A nanobody against a DUF2528 family protein

The starting design was a nanobody that laid its long CDR3 along a strand of the target, a DUF2528 family protein from Pseudomonadota, while CDR2 rested against the neighbouring helices and loops. All structures and binding effects here were computed, with each outcome judged from a predicted interface rather than measured.

Target sequence: MSNIKTYAVKATWFNDAEVTLQVDLDLLTTELATEINTFWSSADSRLAAEDDDVVRAVIRMFGARAISLAMEQGGWDFSNQAYVVGLRTAQEVIDSYGEGWPNAKDLGISVIHAAAESVGFDDVELEAA

Starting nanobody: QVQLQESGGGLVQPGSSLRLSCAASGFTFEDHNMHWVRQAPGKGPEWVSIIYEDRGDTNYATSVKGRFSISRDNPSKTLYLQMNSLRPEDSAVYYCARNGITVRDEDGEKEEKAYRGQGTQVTVSS

Backbone model:
Amino acid sequence: MSNIKTYAVKATWFNDAEVTLQVDLDLLTTELATEINTFWSSADSRLAAEDDDVVRAVIRMFGARAISLAMEQGGWDFSNQAYVVGLRTAQEVIDSYGEGWPNAKDLGISVIHAAAESVGFDDVELEAA
Amino acid sequence: QVQLQESGGGLVQPGSSLRLSCAASGFTFEDHNMHWVRQAPGKGPEWVSIIYEDRGDTNYATSVKGRFSISRDNPSKTLYLQMNSLRPEDSAVYYCARNGITVRDEDGEKEEKAYRGQGTQVTVSS
């Protein structure tokens, strides 16, 4: 029986964009996540952002890329209306990296939902020069 | 204290090029994905481009793909947007931004704060 857990990865600047991921933790093990995380630069910063939880660090990296790819497909309209951008498959996310990831069947991450919601400037600090 | 300062905007004719710059300080610039976003009068903000912290992979909105090029210089903590073949619909205030990433599960979340600068005006008019 698979150990499936659901994660929401949200990217914010002056909108909220979110992907919902189902993760099979029997496939995305600590060992595999460590291999993925250490292949890419800034591995220590990703770990620190997730309190040294390398599985969450890899989920964070994957989710952020999935959101960016969805943005490209639709040219996201961040008006004051929420809308669902195109759902990306895990294999498409992996392919955008070109290397450093196993095939989707071996990774254990599925993208099950993506959404964007317009938010006001309150979510982004304005810095004076 | 995080600071982002855009520059390089101006008034140009259609078909012109502009190069925007964004000076960053107050954080480890090279560890963060960086974005350009834009907002035209009376419209919501529009995502334009990302450059990733890892090996500098890039992505673009379909409306600018092939015309705009994002780049970064980590030693000088500077983000760039090269805008070619400008059109009137590209007129907007352009912001550089560092997005926040939050990972939430049933046990909780850790919020990462987002930042943007004051913006630089680009006007494309015949």

Numbering is sequential along each chain, with no antibody scheme applied. In CDR3, G100, T102 and R104 paired backbone to backbone with target T12, K10 and A8, while the intervening I101 and V103 reached toward the helix bearing target R60. In CDR2, Y52, D54 and D57 gathered around target R65. Binder H35, V37 and P45 covered the target's aromatic pair, W13 and F14. This design was the first baseline.

The first variant was N59Y/G100S/V103Y. Binder N59 had hydrogen-bonded to target E72, G100 had paired with target T12, and V103 had nestled among target V9, E50, R56 and R60. Predicted affinity was much lower, and the nanobody could not be placed reliably. Tyrosine may have been too large for the valine's niche, though any of the three replacements could have contributed.

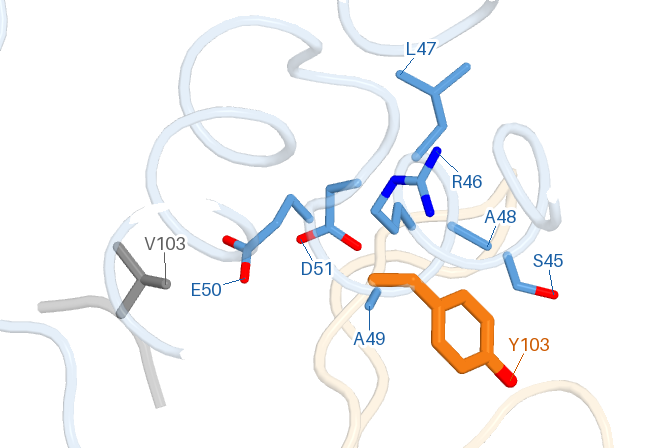
V103Y overlaid on the baseline pose near target S45 to D51, with the old side chain gray, the new one orange and target residues blue. Here and below, any dashes link polar atoms that lie close in one sampled model; the discussion ignores those that don't recur across predictions.

I101E/T102Y changed an isoleucine that lay against target A11, R60 and A64, and a threonine whose backbone paired with target K10. The modelled interface deteriorated sharply, leaving no dependable pose. Burying a carboxylate in a largely nonpolar site is a plausible cause, but its effect was not separated from the tyrosine's.

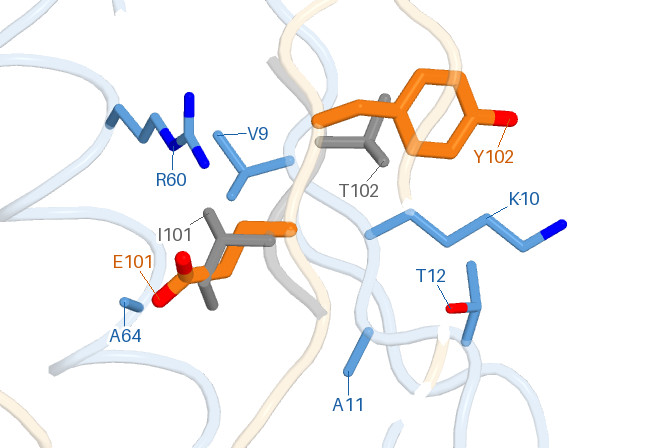
I101E/T102Y beside target V9 to T12, R60 and A64.

D107N neutralized a CDR3 aspartate that formed a salt bridge with target K5. This was predicted to weaken binding greatly, and no convincing complex emerged. Since asparagine is almost the same size, the charge was probably what mattered.

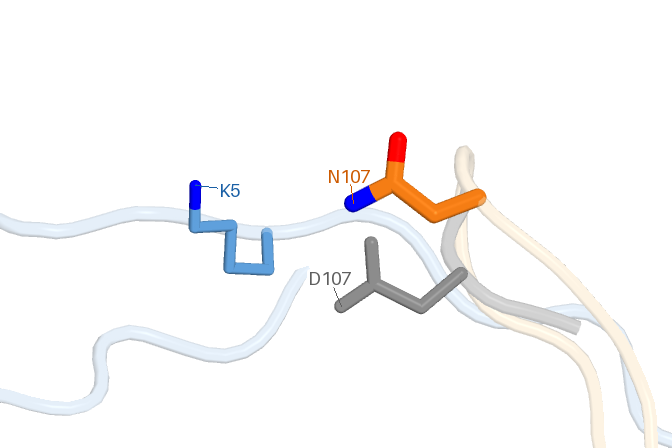
D107N beside target K5.

Next came D31R/N59D/G100Y. In the baseline, D31 hydrogen-bonded to target S42 and S45, N59 to target E72, and the G100 backbone to target T12. Predicted affinity fell steeply. With the placement uncertain, crowding of the paired strands by tyrosine is only one possible explanation, alongside repulsion between the new D59 and target E72.

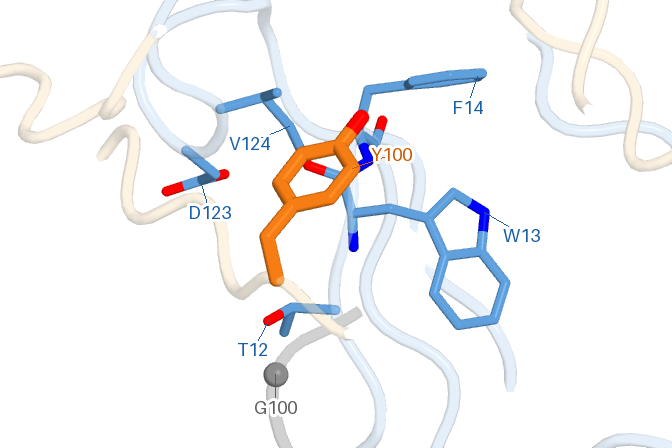
G100Y overlaid on the baseline pose near target T12, W13, F14, D123 and V124.

R55P/R104Y/K110R altered three basic residues, which formed salt bridges with target E99, E18 and D51, respectively; R55 also leaned on target W40. Binding was predicted to be far weaker, and the new contacts could not be established. Neither proline nor tyrosine can keep a salt bridge, and proline may also have distorted CDR2.

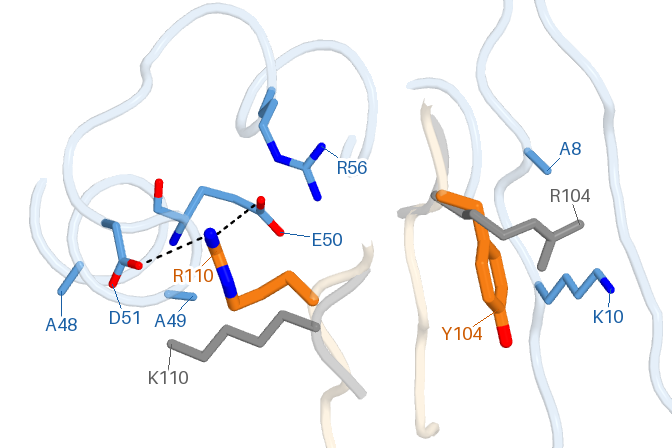
R104Y/K110R with target A8, K10, A48 to D51 and R56.

In E30R/Y52R, the original glutamate had only grazed target S42, whereas the tyrosine had hydrogen-bonded to target R65 and S68. The modelled interface deteriorated badly, with no trustworthy arrangement of the chains. An arginine facing target R65 seems the likelier problem, although it was not tested alone.

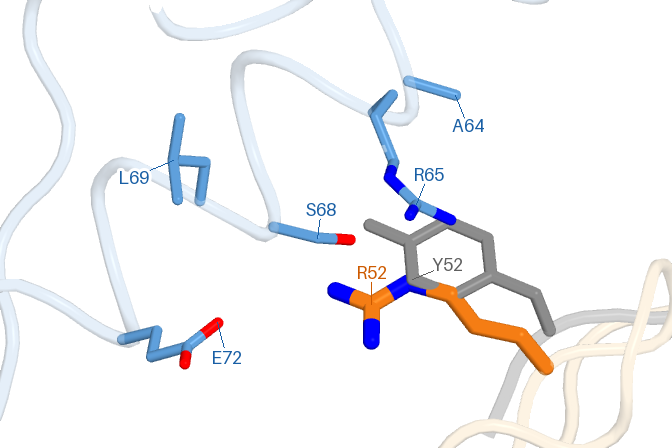
Y52R with target A64, R65, S68, L69 and E72.

I101F put an aromatic ring where isoleucine had met target A11, R60 and A64. Predicted affinity was lower. The ring retained target A11 and A64 and reached V9 and I67, but no longer nestled against R60. Binder N99 and K110 gained hydrogen bonds, while D54 lost its backbone bond to target S41 and D57 its salt bridge to target R65. Accommodating the ring may have shifted the nanobody at the expense of CDR2.

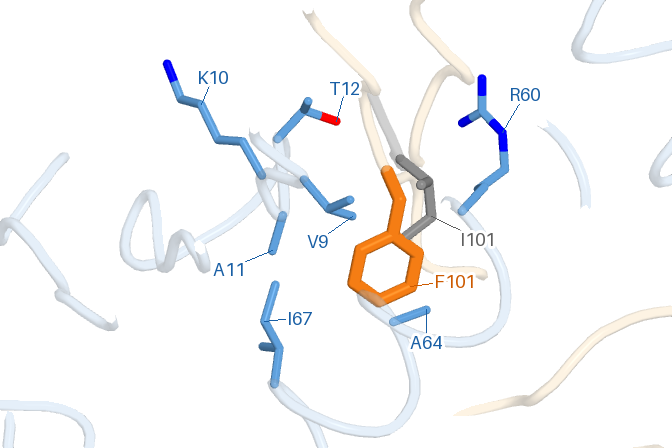
I101F among target V9 to T12, R60, A64 and I67.

E112Q replaced a CDR3 glutamate that formed a salt bridge with target R60. This replacement was predicted to weaken binding severely, and the pose became uncertain. As at binder position 107, an amide apparently could not stand in for the charge.

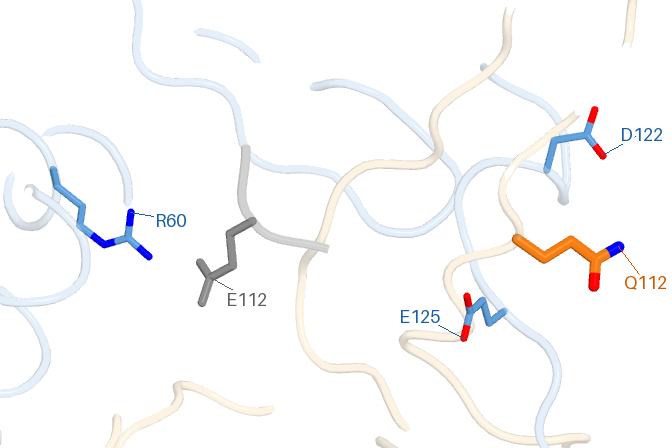
E112Q overlaid on the baseline pose near target R60, D122 and E125.

R55P/K110F removed the arginine contacting target W40 and E99 and the lysine paired with target D51. Predicted affinity was far lower, with no reliable structure to inspect. Both variants containing R55P fared poorly, which casts suspicion on the proline, but both also changed binder position 110.

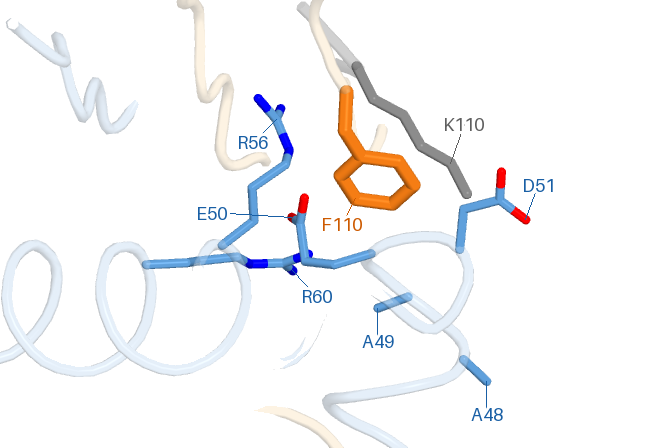
K110F near target A48 to D51, R56 and R60.

A114G trimmed a CDR3 alanine that made only glancing contact with target T12, W13, V124 and E125. The modelled interface improved, and this variant became the baseline. G114 formed a backbone-to-backbone hydrogen bond with target E127, while I101 lost its backbone bond to target R60. Glycine's flexibility may have let the end of the loop settle against the target's C-terminal tail.

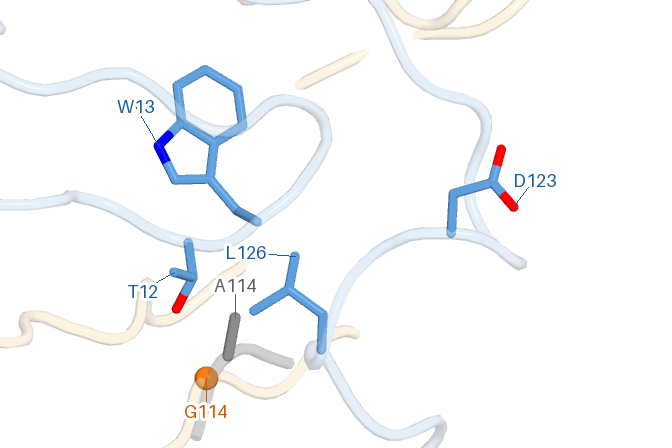
A114G with target T12, W13, D123 and L126.

On that background, I50N/K110T changed a CDR2 isoleucine that just brushed target S68 and a lysine that lay against target E50 and bridged to D51. Predicted affinity was higher, and both replacements were kept. Binder N50 made no persistent target contact, but T110 hydrogen-bonded to target E50 and R56. The backbone of binder Y60 gained a bond to target E72, while E53 lost those to target S41 and S42. A short hydroxyl side chain may suit the mixed charges around position 110, though an indirect contribution from N50 cannot be excluded.

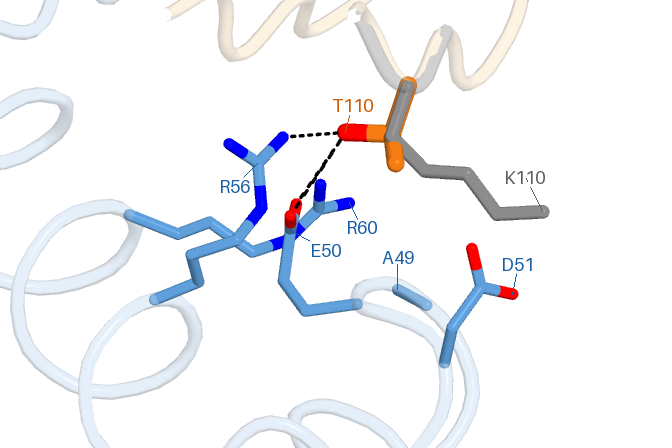
K110T beside target A49, E50, D51, R56 and R60.

N33D/N99A/D105E followed. Binder N33 had lightly touched target S68, N99 had rested on target W13, and D105 had contacted target Y7 and formed salt bridges with K5 and R56. The combination was predicted to strengthen binding and became the baseline. D33 had no lasting target partner, and A99 and E105 kept their predecessors' contacts. Binder E53 regained its bonds to target S41 and S42, and D54 its bridge to target R65, while framework contacts with target F121 disappeared. The nanobody may have reseated slightly, but the contacts do not single out a responsible replacement.

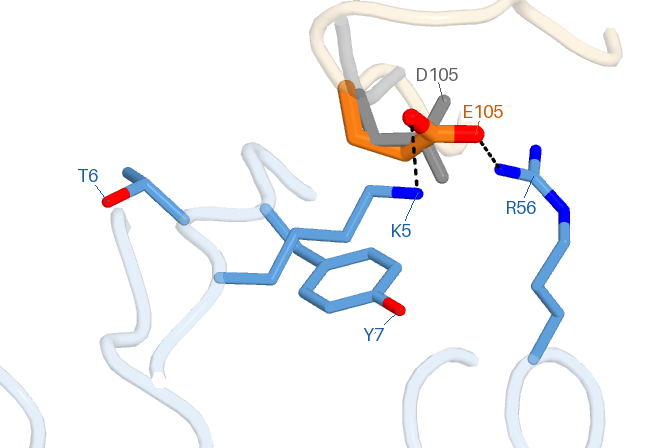
D105E with target K5, T6, Y7 and R56.

R55D/G100N reversed the charge beside target W40 and E99 and added a side chain to the glycine paired with target T12. Predicted affinity dropped a long way. D55 stayed against target W40 but bridged to R65 instead of E99, and N100 kept the backbone pairing. Binder D54 and I101 gained contacts, whereas E53, V103 and E105 lost some. Either abandoning target E99 or straining CDR3 could account for the decline.

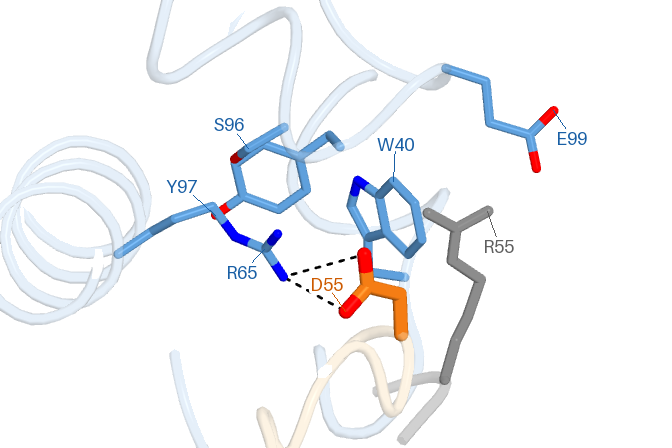
R55D among target W40, R65, S96, Y97 and E99.

H35L/G100Y/D107Y changed the histidine against target W13, the glycine opposite target T12 and the aspartate bridging to target K5. The modelled interface deteriorated greatly, and no clear binding mode remained. Given the D107N result, losing that charge may have been enough.

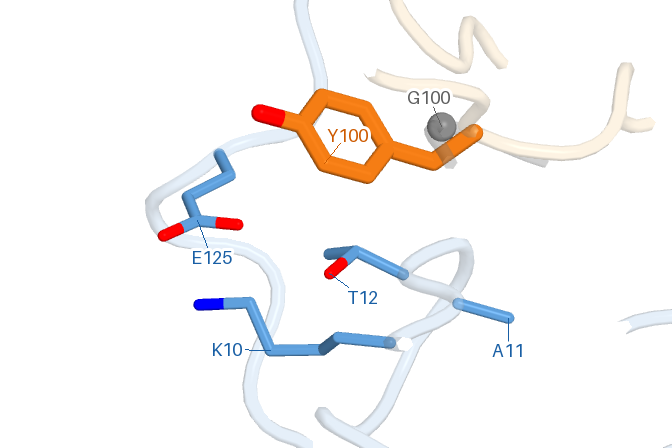
G100Y overlaid on the baseline pose near target K10, A11, T12 and E125.

Y115F removed the hydroxyl from a CDR3 tyrosine resting against target A129. Predicted affinity was essentially unchanged, and the baseline kept its tyrosine. The phenylalanine lay against target E127 instead, suggesting that the hydroxyl contributed little.

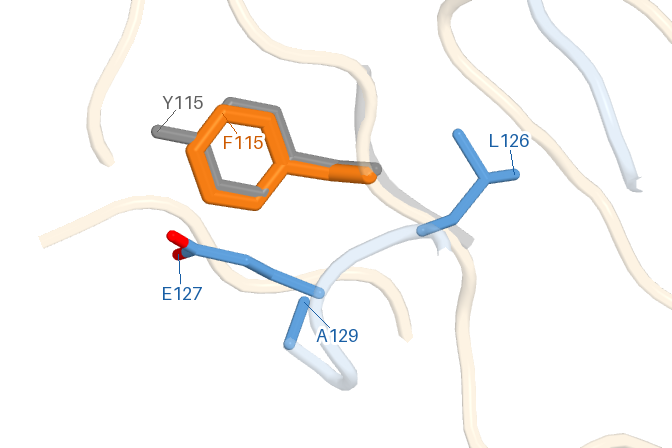
Y115F beside target L126, E127 and A129.

The best design overall carried N33D/I50N/N99A/D105E/K110T/A114G. Its interface was modelled with confidence, and its predicted affinity was much higher than that of the starting nanobody.

Final nanobody: QVQLQESGGGLVQPGSSLRLSCAASGFTFEDHDMHWVRQAPGKGPEWVSNIYEDRGDTNYATSVKGRFSISRDNPSKTLYLQMNSLRPEDSAVYYCARAGITVREEDGETEEKGYRGQGTQVTVSS

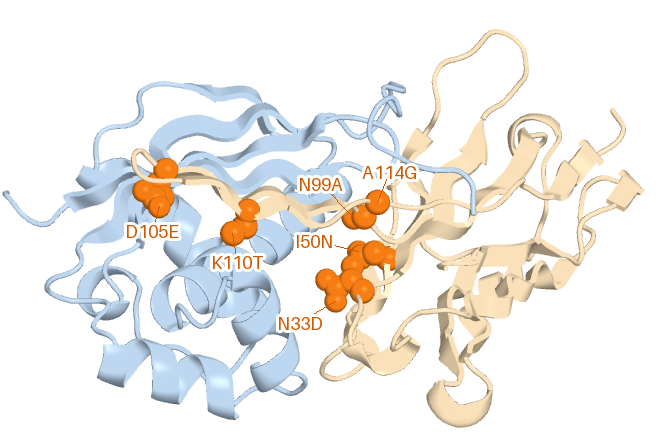
The final complex, with the target pale blue, the binder pale orange and side chains that differ from the start as orange spheres.

Against this target, the predictions favor a CDR3 that pairs its backbone with target A8, K10 and T12 and presents compact aliphatic side chains at binder positions 101 and 103. They favor acids at 105, 107 and 112, facing target K5, R56 and R60, with the clearest evidence for D107 and E112. Glycine was preferred to alanine at 114, and either tyrosine or phenylalanine served at 115, while D33, N50, A99, E105 and T110 were supported only in combinations. The best model also kept binder Y52, D54 and D57 around target R65, R55 against target W40 and E99, and a hydrophobic framework surface over target W13 and F14.

The predictions argue against neutralizing binder D107 or E112 and against phenylalanine at 101. Every variant that replaced binder G100 or R55 also had much lower predicted affinity, so both are best retained, although neither was changed alone.